Student: The target is a heme-degrading domain-containing protein from Actinomycetes.

Target sequence: MSDTDGAPYRALEPDEKLRVLLAEERELDHDAFDLDDAWAVGSWLRATALERGLGIGIAVSFGEQRVFHAATPGSGAVNDAWLERKFRVVRHFAHSTLAVRTQYEVGGSTFDEAAALDPRQYQAAGGGFPVLVRGMLLGAVGVSGLEMHDDHALVVEALRAHRAGKD

Starting minibinder: MDLKSMTIEELRALHKSRVASGEAKFSLDGEDDPVSAEIFRRHYIATAKEALNNGNKDEAIFYFKKAFD

Backbone model:
């Protein structure tokens, strides 16, 4: 079982899942994050996806600027469309897409029912993660192509690897 | 209606009903909706208490602040 396994997230009840997800955002807040950081994170994701045989779309954005984009075999245009839906959620809420999804579940509803956003444009499926710099939203990192919890887990793994390399 | 006297199960049912009727459509983690706000207040208190039990004082302070603004 690879480090991209979303099983730990799938096993959690919504309250505990939300605690884990919000703690990840605090852990992975950056002191600084520039175009070289975006390249390093995106390149790690592509290399890892190739090594593990994963068909994914990969992106990093600063606001609306796409500063990294790659695809691996098995992905397609549908994955790009999903990345945009996930990134709209990250830009709108300043949280990971899985955290946003889980927040609505903790409240007793679902994103689709309660957010009042166009589901063709916004989808709170795991795999979008905020690039926070000292608590301020700079951008997002995302993948699309796996089950939503696996997409989320892979992005977190990349960000943790990046942080460890900078320490 | 005294939200603080309701159980978490009652609050979730009320929130779901208010979402269905359109009264709570724009709730984001409770900031704009009083029912959702009480649900998340309880969530953050529970999170802070768990952090204290685990010896994570800074995390506990963070979540108590979120619960009590």
């Amino acid at each position: 079982m690879s480090d991209t396994d979303g099983a730990p997230y799938r096993a959690l009840e919504p309250d505990e899942k939300l605690r884990v997800l919000l703690a990840e955002e605090r852990e992975l807040d950056h002191d600084a994050f520039d175009l070289d950081d975006a390249w390093a994170v995106g390149s790690w994701l592509r290399a890892t996806a190739l090594e593990r045989g994963l068909g994914i779309g990969i992106a990093v954005s600063f606001g609306e600027q796409r500063v990294f984009h790659a695809a691996t075999p098995g992905s397609g245009a549908v994955n790009d469309a999903w990345l945009e839906r996930k990134f709209r959620v990250v830009r709108h809420f300043a949280h990971s897409t899985l955290a946003v999804r889980t927040q609505y579940e903790v409240g007793g509803s679902t994103f689709d029912e309660a957010a009042a956003l166009d589901p063709r444009q916004y989808q709170a499926a795991g795999g979008g993660f905020p690039v926070l710099v000292r608590g301020m939203l700079l951008g997002a990192v995302g993948v699309s192509g796996l089950e939503m919890h696996d997409d989320h887990a892979l992005v977190v793994e990349a960000l943790r690897a990046h942080r460890a390399g900078k320490d | 209606m005294d939200l603080k006297s309701m159980t978490i199960e009652e609050l979730r049912a009320l929130h779901k009903s208010r979402v269905a009727s359109g009264e709570a459509k724009f709730s984001l983690d409770g900031e704009d909706d009083p029912v959702s706000a009480e649900i998340f207040r309880r969530h953050y208190i529970a999170t802070a208490k768990e952090a204290l039990n685990n010896g994570n004082k800074d995390e506990a302070i963070f979540y108590f602040k979120k619960a009590f603004d």

The structures, and the effect of every change on binding, come from computational predictions rather than measurements.

The first step makes H15F, R18K and F62E in the binder. Is this variant better, worse or the same for binding the target?

Tutor: Worse, by prediction. Helix 1 gains a phenyl ring and trades one positive side chain for another, while helix 3 loses a ring to an acid. Neither design has a reliable placement on the target, so contacts cannot explain the decline. The starting design remains the baseline, the best so far, on which the next step builds.

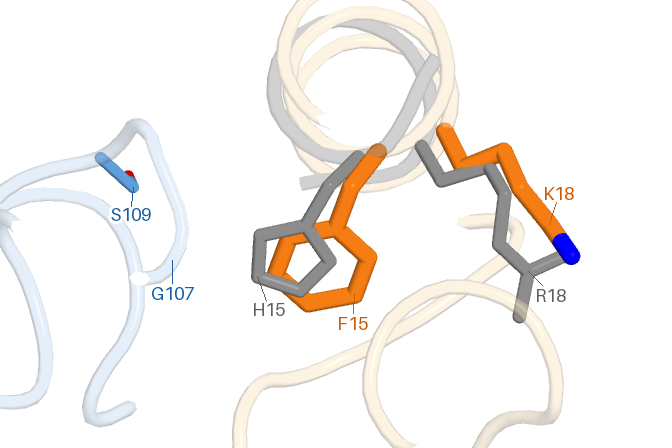
Binder changes H15F and R18K with target G107 and S109, showing old side chains in gray, new ones in orange and target residues in blue. These views use one predicted model apiece and draw its polar contacts as dashes; some don't hold up in repeat predictions, and the text doesn't count them.

Student: What is your verdict on V19K: a help, a hindrance or neither?

Tutor: A predicted hindrance. A short, branched hydrophobic residue in helix 1 becomes long and positively charged. Where the binder sits is uncertain before and after, so the cause is unclear. V19 stays.

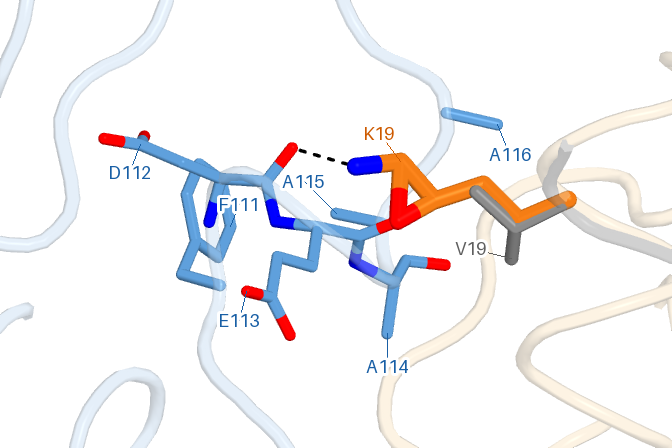
V19K in superimposed designs, with target residues F111 through A116.

Student: Tell me whether F26V, H43R and F62Y together affect binding.

Tutor: They seem to: predicted binding weakens. Loop position 26 loses its ring, position 43 in helix 2 takes a positive charge, and the ring at 62 gains a hydroxyl. With three changes and no dependable contacts, none can be singled out, and all are dropped.

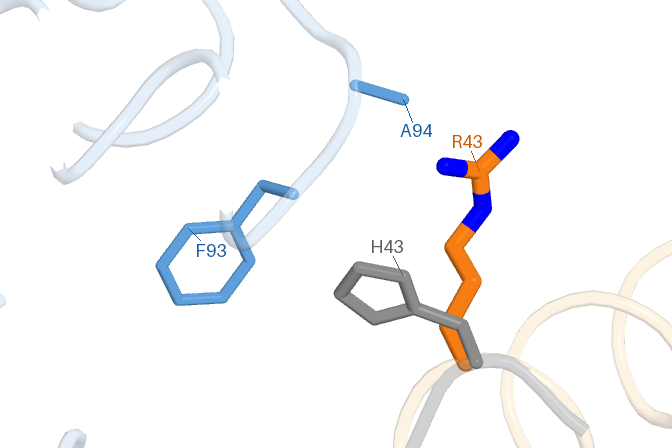
H43R in superimposed designs, with target F93 and A94.

Student: Is E59R better than the baseline, worse or the same?

Tutor: It is predicted to be worse, so E59 stays. The change reverses a charge on helix 3, but neither version docks convincingly enough to tie the result to a particular target residue.

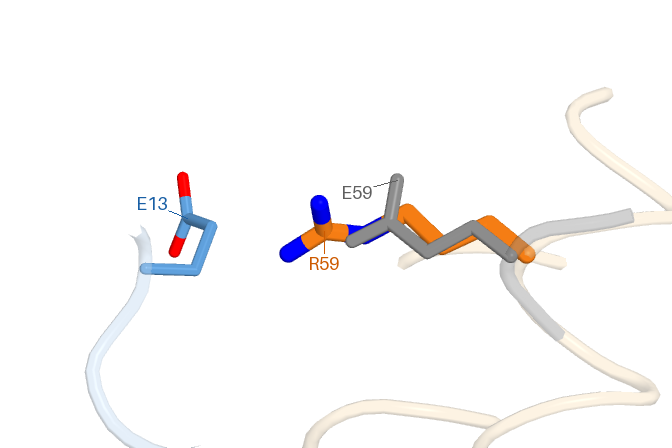
E59R in superimposed designs, with target E13.

Student: Do H15F, L28D and V35A help, hinder or do neither?

Tutor: They are expected to hinder binding and are discarded. Position 15 becomes more hydrophobic, a loop leucine becomes an acid, and position 35 in helix 2 shrinks. The complex is still too uncertain to explain why. H15F has now appeared in two unfavorable combinations, but its own effect is unknown.

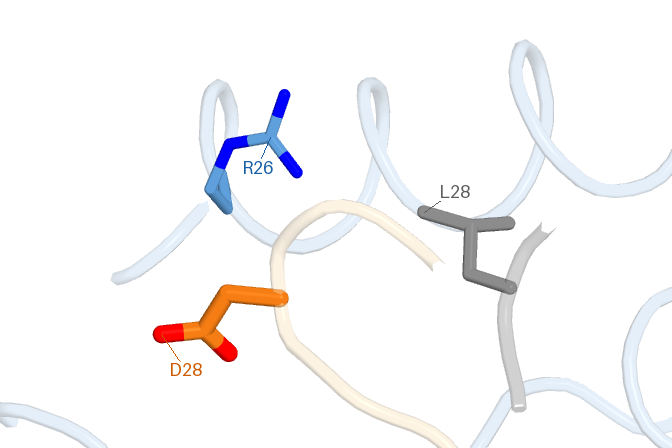
L28D in superimposed designs, with target R26.

Student: Does A46G affect how the binder binds?

Tutor: It doesn't appear to in the prediction. Removing this methyl group from helix 2 gives a variant that can be placed on the target, unlike the baseline, with G46 just grazing target R19. That brings no clear advantage, so A46 stays.

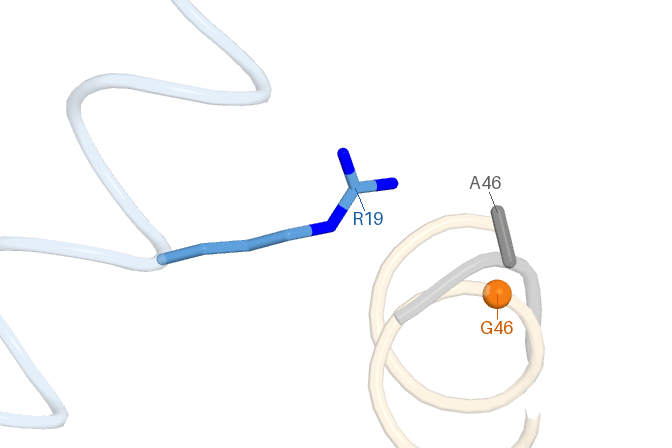
A46G with target R19.

Student: How does S27N compare: better, worse or the same?

Tutor: About the same, as computed. One small polar loop residue replaces another, and neither version has a settled position on the target. The baseline is unchanged.

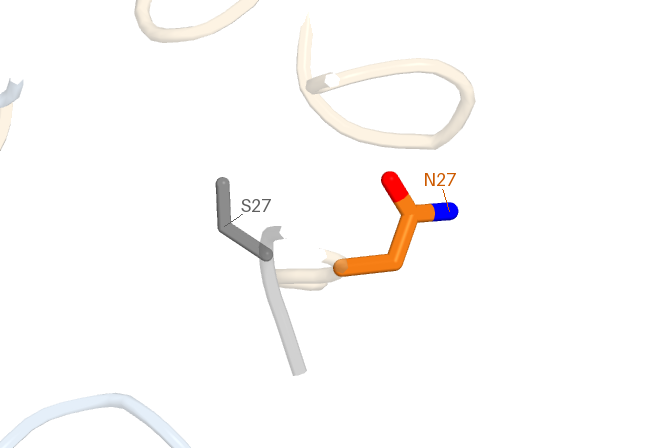
S27N, with no target residue near enough to draw.

Student: Would you call V19M a help, a hindrance or neither?

Tutor: A hindrance to predicted binding. Methionine keeps position 19 hydrophobic but is longer and more flexible. Since lysine also does worse, compact valine may suit this spot, though there are no trustworthy contacts to support that inference. V19 stays.

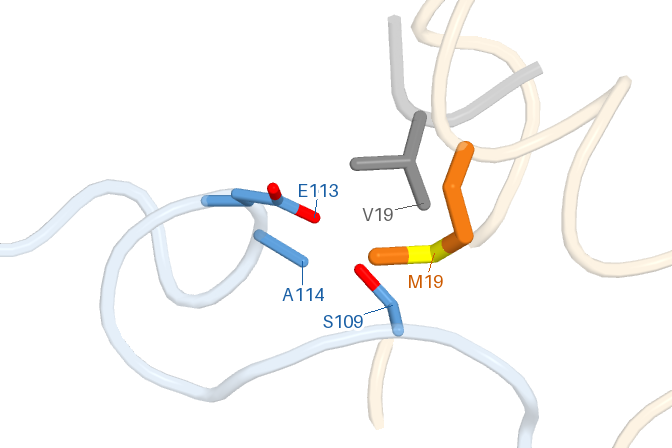
V19M with target S109, E113 and A114.

Student: Tell me whether T47E makes a difference.

Tutor: It seems to: modelled binding weakens, and T47 stays. The change puts a longer, negative side chain on helix 2. Repulsion from acidic target residues is conceivable, but with both placements uncertain, that is only a guess.

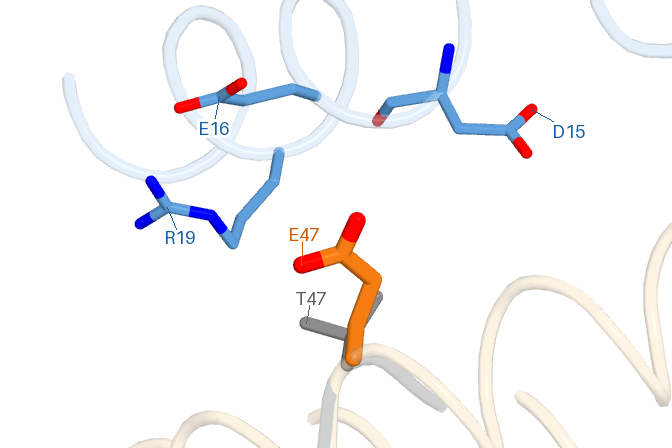
T47E with target D15, E16 and R19.

Student: Is H43F better, worse or the same as the baseline?

Tutor: Far better, by prediction, and it becomes the new baseline. With histidine, the binder has no reliable placement. With phenylalanine, it docks in a defined way, and this helix 2 ring rests against D15, L18, R19 and L22 on a target helix.

The two leucines and the carbon portions of the charged side chains offer a nonpolar surface, which probably suits phenylalanine better than the smaller, polar histidine. The earlier result with H43R fits that reading, although it includes other changes.

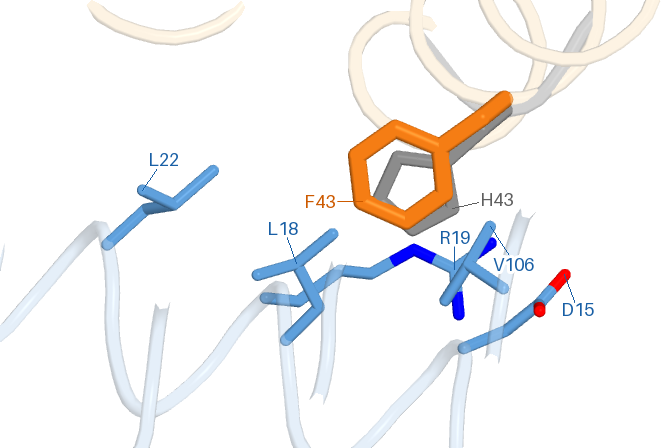
H43F with target D15, L18, R19, L22 and V106.

Student: Your verdict on F26K: help, hindrance or neither?

Tutor: Neither, really, in the prediction. In the binder's loop, F26 lies against target A114, while lysine runs along A114, A115 and A116. Its carbon chain may substitute for the ring's packing, but reaching more residues brings no evident gain. F26 stays.

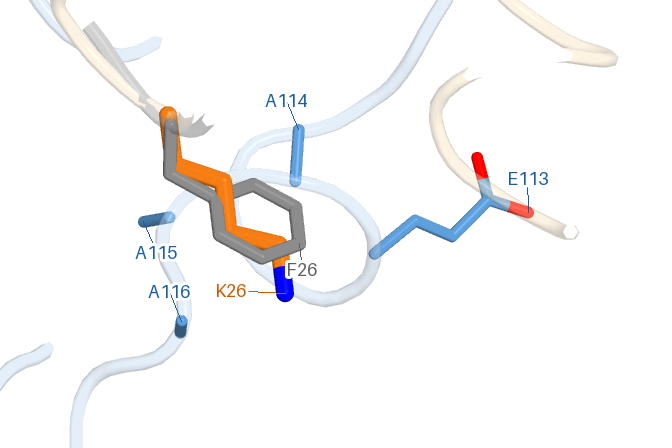
F26K with target E113, A114, A115 and A116.

Student: Does the step combining F26V, F40Y and F43G affect binding?

Tutor: It seems to: predicted binding weakens greatly, so the baseline stands. Beforehand, binder F26 meets target A114, F40 in helix 2 meets target Q103, V106 and G107, and F43 covers the patch around target L18 and L22. Afterward, the binder has no dependable placement.

Glycine removes the ring at 43 and tends to destabilize helices, making it the likeliest cause. Still, the smaller residue at 26 or the added hydroxyl at 40 could contribute.

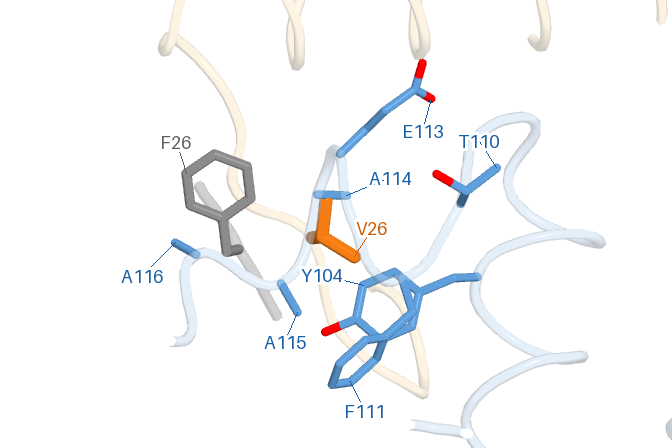
F26V in superimposed designs, with target residues including Y104, F111 and A114.

Student: Is F62Q better, worse or the same?

Tutor: About the same for predicted binding. F62 on helix 3 leans against target R26, whereas polar glutamine only brushes it. A backbone hydrogen bond linking binder L28 to target Q103 also disappears. Neither contact seems essential, but nothing is gained, so F62 stays.

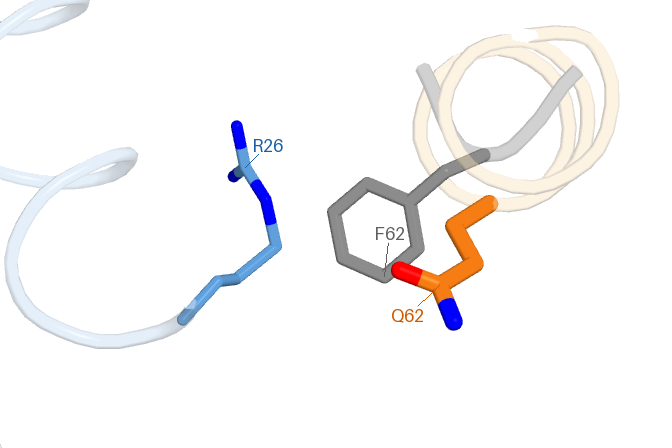
F62Q with target R26.

Student: Are D29G, S36G and E59L a help, a hindrance or neither?

Tutor: A predicted help, and all three enter the baseline. In the loop, D29 hydrogen-bonds to target Q103, which G29 hardly reaches. Position 36 in helix 2 has no consistent target contact either way. On helix 3, E59 has both packing and a salt bridge with target R26, and L59 keeps only the packing.

Elsewhere, binder R12 gains contact with target V106 and binder F26 with target S109, while the backbone hydrogen bond between binder L28 and target Q103 is lost. Perhaps glycine lets the loop settle differently, and leucine suits the carbon stretch of the arginine. Packing appears to make up for the lost polar bonds, but no single change can take the credit.

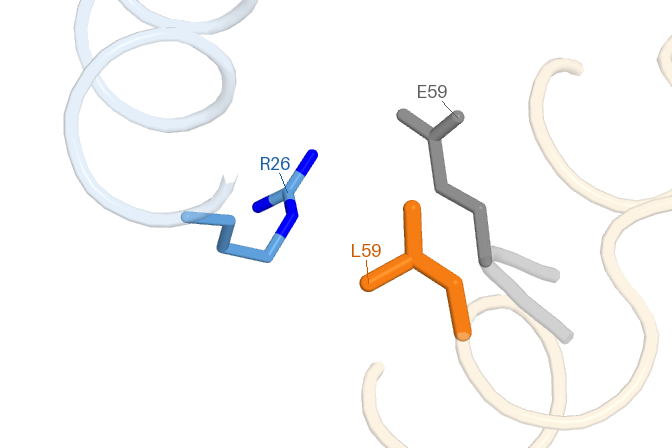
E59L with target R26.

Student: Tell me whether L28I affects binding.

Tutor: It seems to: computed binding weakens. In the loop, L28 nestles against target F93, Q103 and Y104. Isoleucine keeps F93 and Q103 but loses Y104. It is the same size but branches closer to the backbone, so shape probably matters here as well as hydrophobicity. L28 stays.

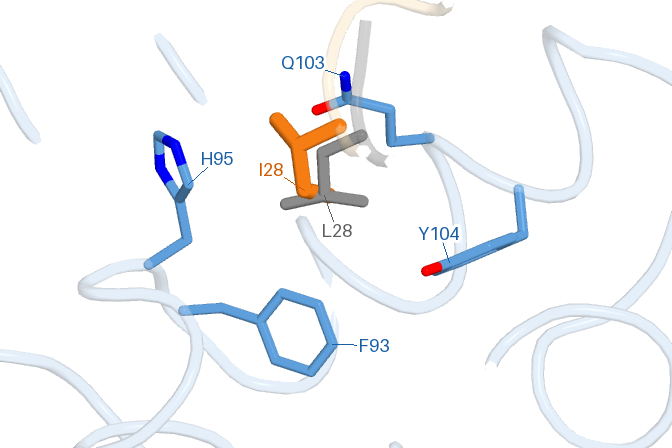
L28I with target F93, H95, Q103 and Y104.

Student: With F26W, L28E and F40L, is the binder better, worse or the same?

Tutor: Far worse, by prediction, and none is kept. In the baseline, F26 touches target Y104, G107, S109 and A114, L28 touches target F93, Q103 and Y104, and F40 touches target V106 and G107. The variant no longer docks reliably.

A charge beside the target's aromatic rings may be costly, tryptophan may crowd its site, and leucine may cover less surface than the ring at 40. This step cannot separate those possibilities.

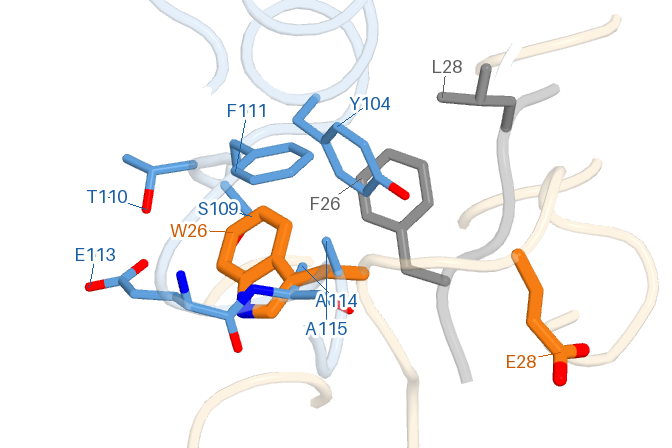
F26W and L28E in superimposed designs, with target residues including Y104, S109 and A114.

Student: Which design comes out best overall?

Tutor: The one carrying D29G, S36G, H43F and E59L. It has a confidently modelled interface and is predicted to bind far better than the start.

Final sequence: MDLKSMTIEELRALHKSRVASGEAKFSLGGEDDPVGAEIFRRFYIATAKEALNNGNKDLAIFYFKKAFD

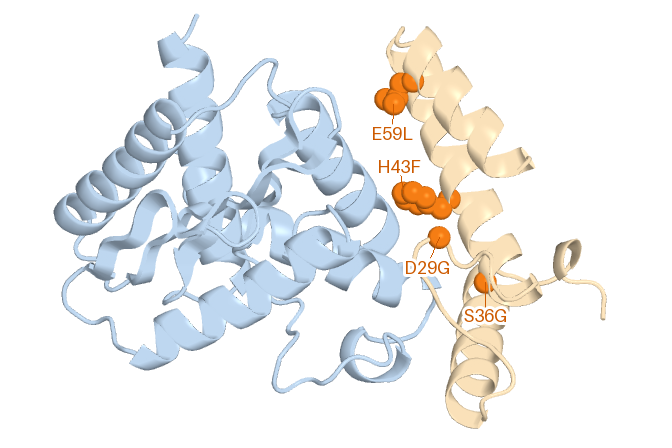
The whole final complex, with the target in pale blue, the binder in pale orange and side chains that differ from the start as orange spheres.

Student: What does this target want from a binder?

Tutor: The predictions most clearly favor phenylalanine at binder position 43, against target D15, L18, R19 and L22. They also favor leucine at 28, reaching both target F93 and Y104. Binder I39 and F40 add hydrophobic cover over target V106 and G107, while binder V19 and F26 meet target A114.

Polar contacts surround that packing. Binder R12, K16 and E50 form salt bridges with target D15, E113 and R19, respectively. Binder R12 and H15 hydrogen-bond to the target backbone at V106 and G107, and binder Y63 hydrogen-bonds to target R26. None of these binder residues is changed alone, so their individual worth is unknown. Binder T47 rests on target R19 and binder L59 on target R26, with that leucine favored only as part of a set with the glycines at 29 and 36.

There is some latitude, since lysine at 26 and glutamine at 62 are each tolerated. The predictions disfavor isoleucine at 28, and especially the combinations that strip the ring from 43 or put an acid at 28. They also disfavor lysine or methionine at 19, glutamate at 47 and arginine at 59, although that evidence comes from designs without a settled interface.